The binder covers a patch of helix, strand and loop on a DUF5615 domain-containing protein from Cytophagales, a surface that mixes hydrophobic and charged side chains with exposed backbone. The binder is a nanobody, and residues are numbered sequentially along each chain rather than by an antibody scheme. Every structure and effect on binding described here comes from computation, not experiment.

Target sequence: MIFLLDANIPPSLQEDILEHQVIHVQSLTEGTATKDKEINDFSFENECVLITKDTDFYDSFLLTGKPPKLILVKLGNVRLRELRSYFRKNWKLIEELIQTHPLLILTKDSIKVTA

Starting nanobody: QVQLVESGGGLVQAGGSLRLSCAASGLTFDYNTRAWFRRAPGKEREFVAAIVSFGGRTYYADSVKGRFTISRDHAKNTVSLQMNSLRPEDTAVYYCAAADDIIIGGPNKESAYDYWGQGTRVTVSA

In the starting design, the first running best, CDR3 lies along target residues Asp109 to Lys112 and reaches the helical residues Tyr86 and Leu97. CDR1 meets the target's His101 and Val113, while CDR2 rests against its Glu96.

## Round 1: I104V

Binder Ile104, in CDR3, sits against target Tyr86, Asp109, Ser110 and Ile111 and shares a backbone hydrogen bond with Asp109. Shortening it to valine is predicted to leave binding about the same, so the swap is not kept. Valine preserves the backbone bond and trades target Tyr86 for Asn90, suggesting that either branched side chain fits.

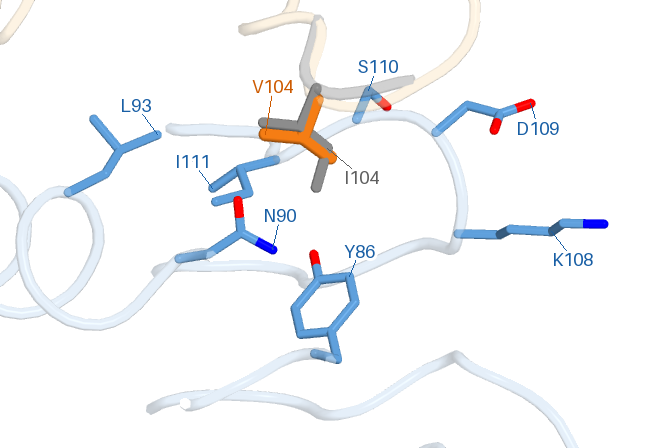
I104V beside target Tyr86, Asn90, Asp109 and Ile111, with the old side chain in gray, the new one in orange and target residues in blue. The close-ups each come from a single predicted structure, whose polar contacts are dashed; only those that persist from model to model count as bonds in the text.

## Round 2: R57G+I102V

Binder Arg57, in CDR2, has no lasting contact with the target, while Ile102, in CDR3, touches target Leu97 and Ile111 and pairs with the Ile111 backbone. Together the swaps make little predicted difference to binding, and the starting design stays. Gly57 remains out of contact, and Val102 keeps the backbone bond while its side chain meets target Leu93 instead. One hydrophobic fit may simply substitute for another.

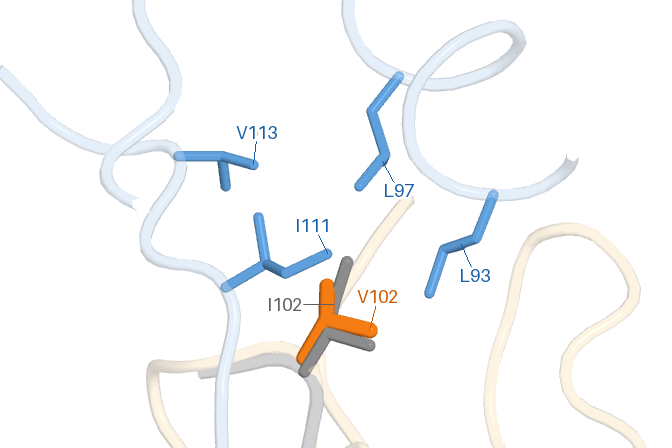
I102V with target Leu93, Leu97, Ile111 and Val113.

## Round 3: I104K+K109A

These CDR3 swaps replace Ile104, which lies against target Tyr86 and Ile111, and binder Lys109, which forms a salt bridge with target Asp109. The pair is predicted to impair binding severely and is dropped. The variant cannot be placed reliably on the target, so its contacts are unknown. A charge in a partly hydrophobic site, the missing salt bridge, or both could be responsible.

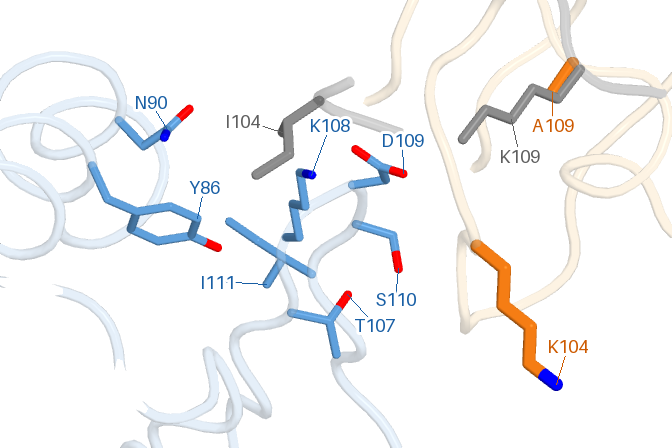
I104K+K109A laid onto the earlier design's pose, near target Tyr86, Asn90, Asp109 and Ile111.

## Round 4: G105N

Binder Gly105, in CDR3, holds target Asp109 through a hydrogen bond between their backbones. Asparagine here is predicted to improve binding, and the variant becomes the running best. Asn105 retains that bond, rests against Asp109 and hydrogen-bonds to the backbone of target Lys108. A short amide probably suits this polar loop by making contacts that glycine cannot.

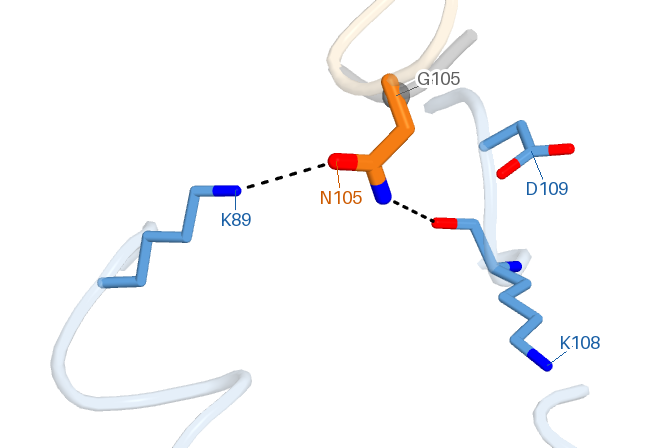
G105N with target Lys89, Lys108 and Asp109.

## Round 5: I102W

In the running best, binder Ile102 touches target Leu97 and bonds to the backbone of target Ile111. Tryptophan is predicted to diminish binding greatly, so isoleucine stays. No dependable model of the complex emerges. The indole ring is probably too large for the space between helix and strand, where it could disrupt the backbone pairing.

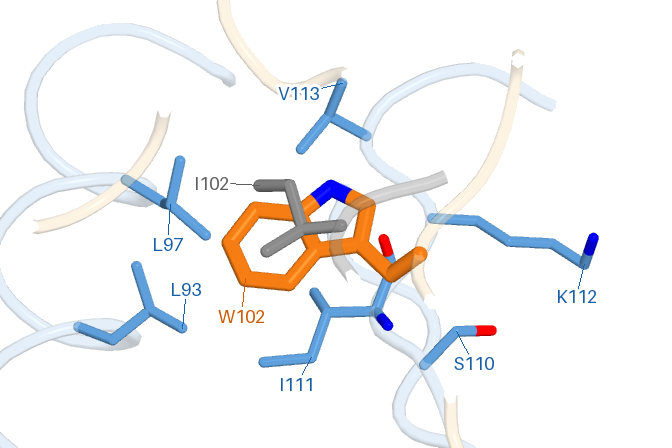
I102W superimposed on the earlier design's pose, among target Leu93, Leu97, Ile111 and Val113.

## Round 6: I103Y

Binder Ile103, in CDR3, only grazes target Asp109 and Ser110. Its swap to tyrosine is predicted to impair binding and is not carried forward. Tyr103 lies more fully against both residues and binder Arg57 gains a hydrogen bond to target Asn90, but binder Ile104 loses contact with Ser110. The ring may gain its contacts at the cost of shifting the neighbouring part of CDR3.

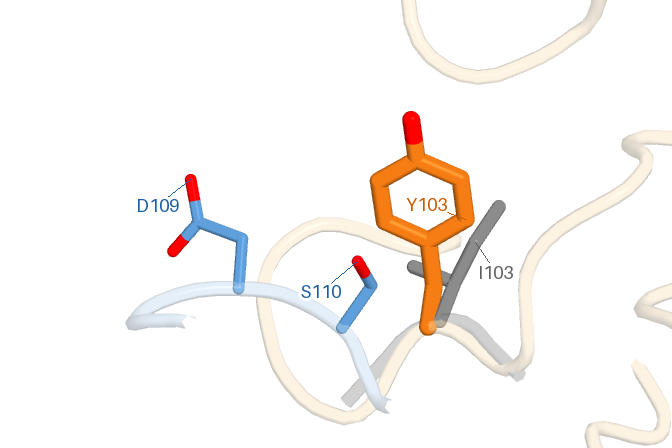
I103Y next to target Asp109 and Ser110.

## Round 7: Y31S+I102E

Binder Tyr31, in CDR1, leans on target His101 and Val113, while binder Ile102 meets target Leu97 and the Ile111 backbone. The combined swaps are predicted to diminish binding sharply, and neither is kept. The variant's placement is too uncertain to assign contacts. Serine gives up an aromatic surface and glutamate brings charge to a hydrophobic site; either could be costly, and this round cannot separate them.

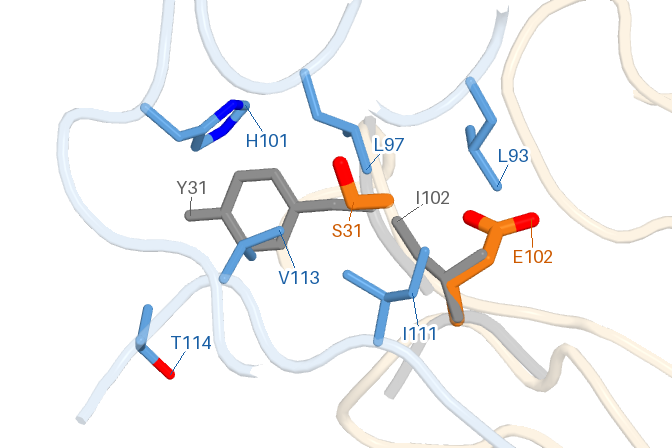
Y31S+I102E laid onto the earlier design's pose, with target Leu93, Leu97, His101, Ile111 and Val113.

## Round 8: I104V

The valine swap recurs, now beside binder Asn105, with Ile104 still touching target Tyr86 and Asp109 through Ile111. Predicted binding is essentially unchanged, and the running best stands. Val104 again exchanges target Tyr86 for Asn90, and Asn105 loses its hydrogen bond to the target's Lys108 backbone. That bond may therefore be only part of what Asn105 contributes.

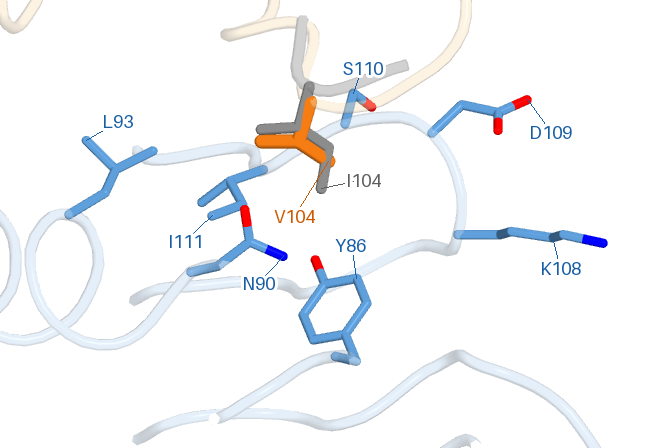
I104V with target Tyr86, Asn90, Lys108, Asp109 and Ile111.

## Round 9: G106N

Binder Gly106, further along CDR3, makes no consistent contact with the target. Swapping it for asparagine is predicted to boost binding, and G106N joins G105N in the running best. Asn106 lies against target Asp109 and hydrogen-bonds to it. The likely benefit is an added polar partner for this acidic residue, since an amide donates hydrogen bonds readily.

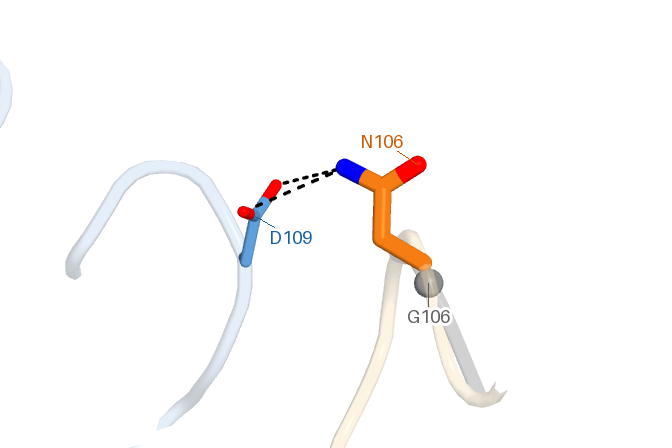
G106N beside target Asp109.

## Round 10: I103L

This swap replaces binder Ile103, in light contact with target Asp109 and Ser110, with its isomer leucine. The change is predicted to diminish binding and is discarded. Leu103 brushes the same residues and binder Phe29 gains contact with target Val113, so the contacts do not explain the loss. Because tyrosine also fares worse here, isoleucine's branching at the beta carbon may help hold the backbone extended.

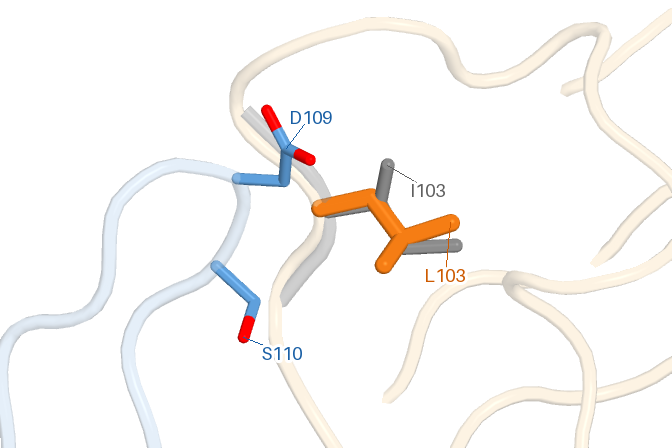
I103L with target Asp109 and Ser110.

## Round 11: F29V

Binder Phe29, in CDR1, has no stable partner on the target. With valine in its place, predicted binding stays about level, and phenylalanine is retained. Val29 makes only glancing contact with target Val113, consistent with a position at the rim of the interface.

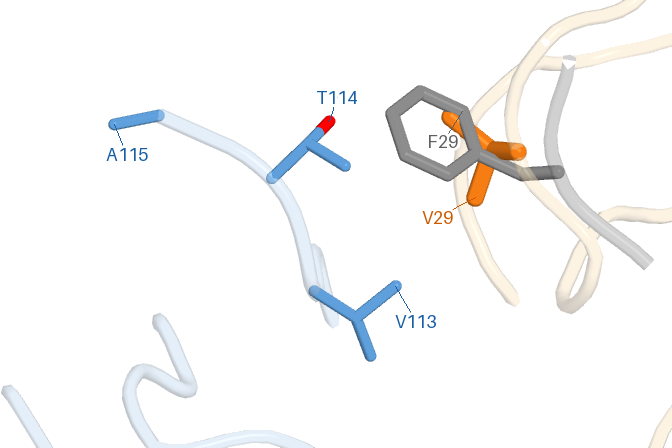
F29V near target Val113, Thr114 and Ala115.

## Round 12: I104Y

Tyrosine replaces binder Ile104, which contacts target Tyr86, Asp109, Ser110 and Ile111 and bonds to the Asp109 backbone. The swap is predicted to impair binding heavily and is set aside. The modelling finds no trustworthy bound arrangement. Given that valine is tolerated and the lysine-containing variant is not, the site seems to need a compact hydrophobic side chain.

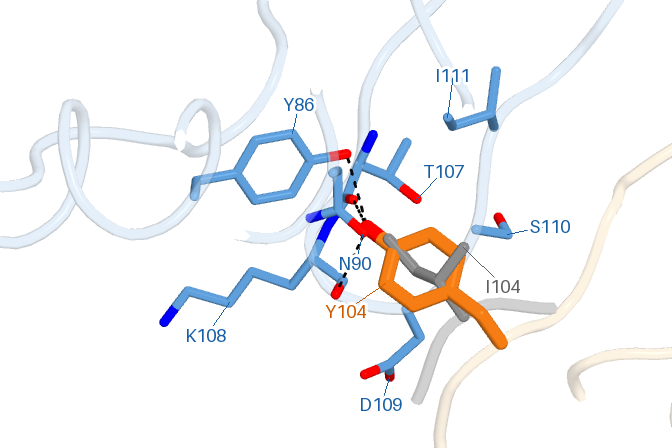
I104Y overlaid on the earlier design's pose, with target Tyr86, Asn90, Asp109 and Ile111.

## Round 13: N105R

Binder Asn105 touches target Asp109 and hydrogen-bonds to the backbones of both Lys108 and Asp109. Arginine is predicted to impair binding, so asparagine remains. Arg105 lies against both residues and keeps the Asp109 bond but not the Lys108 bond. Binder Phe54 also loses its packing with target Leu93, as does binder Asn106 with Asp109. A long, positive side chain probably fits less well than a short amide beside the target's lysine.

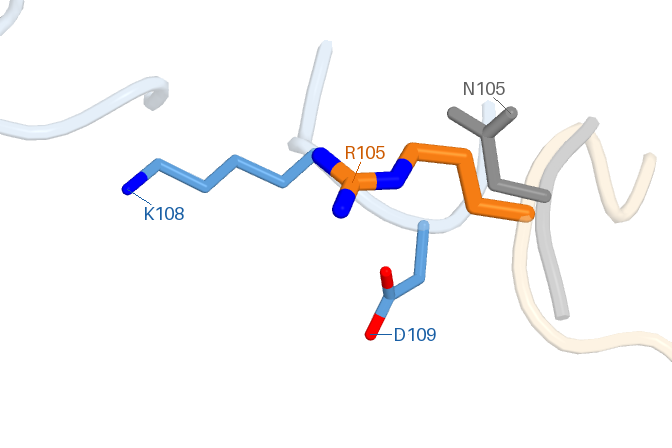
N105R beside target Lys108 and Asp109.

## Round 14: A112L

Binder Ala112, late in CDR3, has no persistent contact with the target. Leucine at this position is predicted to improve binding and enters the running best. Leu112 reaches target Asp109, while binder Asp101 loses its hydrogen bond and packing with target Ser110. The larger side chain may fill a gap beside the target loop or brace CDR3, enough to outweigh those losses.

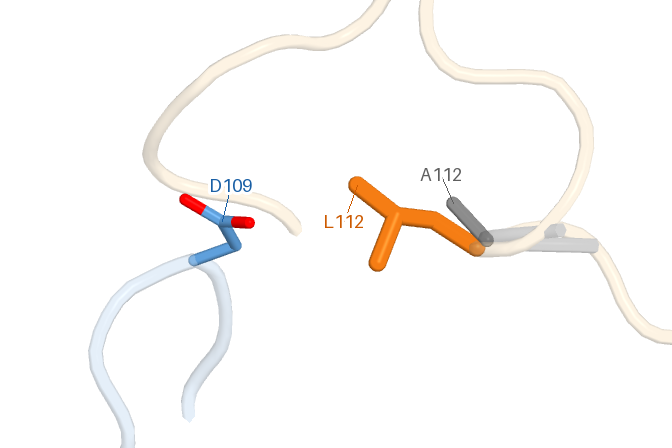
A112L with target Asp109.

## Round 15: S53L+I104V

Binder Ser53, in CDR2, does not steadily engage the target, while binder Ile104 still meets target Tyr86 and Asp109 through Ile111. Together the swaps are predicted to boost binding, and both are carried forward. Val104 keeps the isoleucine's contacts and adds target Asn90. Binder Tyr31 regains a hydrogen bond to target His101, and binder Asp101 again touches target Ser110.

Leu53 itself stays out of regular contact. Since I104V alone is neutral in earlier designs, Leu53 may act indirectly by adjusting the loops, but it is not tested alone and the gain belongs to the pair.

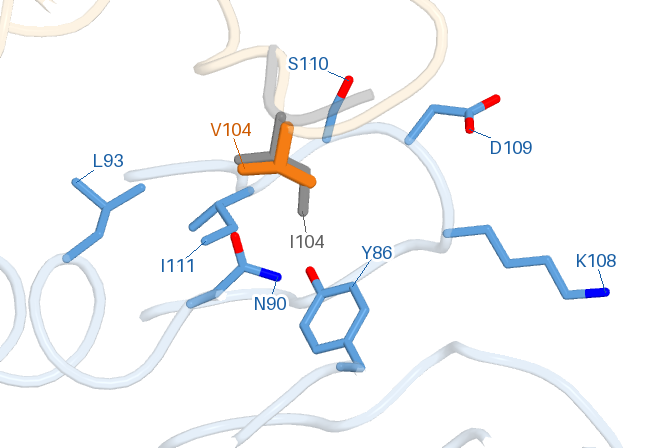
I104V among target Tyr86, Asn90, Asp109, Ser110 and Ile111.

## Round 16: Y31F

Binder Tyr31 now lies against target Leu97, His101 and Val113 and hydrogen-bonds to His101. Removing its hydroxyl has no appreciable predicted effect on binding, and tyrosine stays. Phe31 touches the same residues without the hydrogen bond, which suggests that the ring supplies most of this position's contribution.

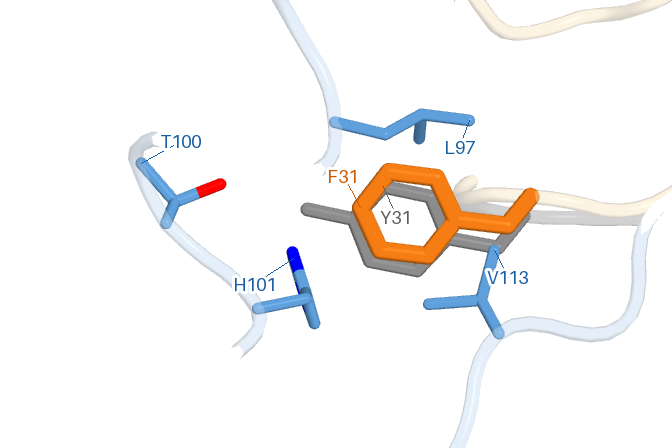
Y31F with target Leu97, Thr100, His101 and Val113.

## The final design

The best design overall comes from round 15 and carries S53L+I104V+G105N+N106's parent swap G106N, together with A112L. These changes are predicted to improve binding greatly over the start, and the interface is modelled with confidence.

Final nanobody: QVQLVESGGGLVQAGGSLRLSCAASGLTFDYNTRAWFRRAPGKEREFVAAIVLFGGRTYYADSVKGRFTISRDHAKNTVSLQMNSLRPEDTAVYYCAAADDIIVNNPNKESLYDYWGQGTRVTVSA

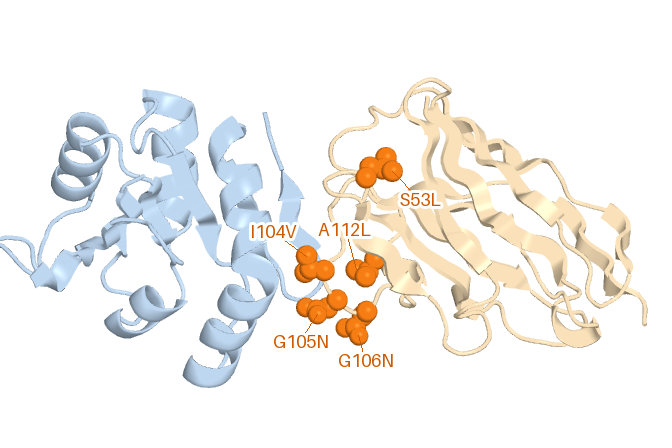
The whole final complex, with the target in pale blue, the binder in pale orange and side chains that differ from the start as orange spheres.

## What the predictions favor

The predictions favor a CDR3 whose backbone pairs with target Ile111 through position 102 and with target Asp109 through positions 104 and 105. Binder positions 102 and 104 suit compact hydrophobic side chains, isoleucine or valine, with isoleucine preferred between them at 103. Around target Asp109, the favored binder residues are asparagines at 105 and 106, leucine at 112 and the salt-bridging Lys109, although the lysine's own contribution is not isolated. On the other side of the patch, an aromatic ring at binder position 31 covers target Leu97, His101 and Val113, and binder Phe54, which is never varied, lies along target Leu93, Glu96 and Leu97. Binder Leu53 is favored in combination with Val104.

The predictions argue against large aromatic rings at binder positions 102 and 104, tyrosine or leucine at 103, and arginine at 105. Charged side chains at 102 and 104 are probably also best avoided, though each appears only alongside another swap.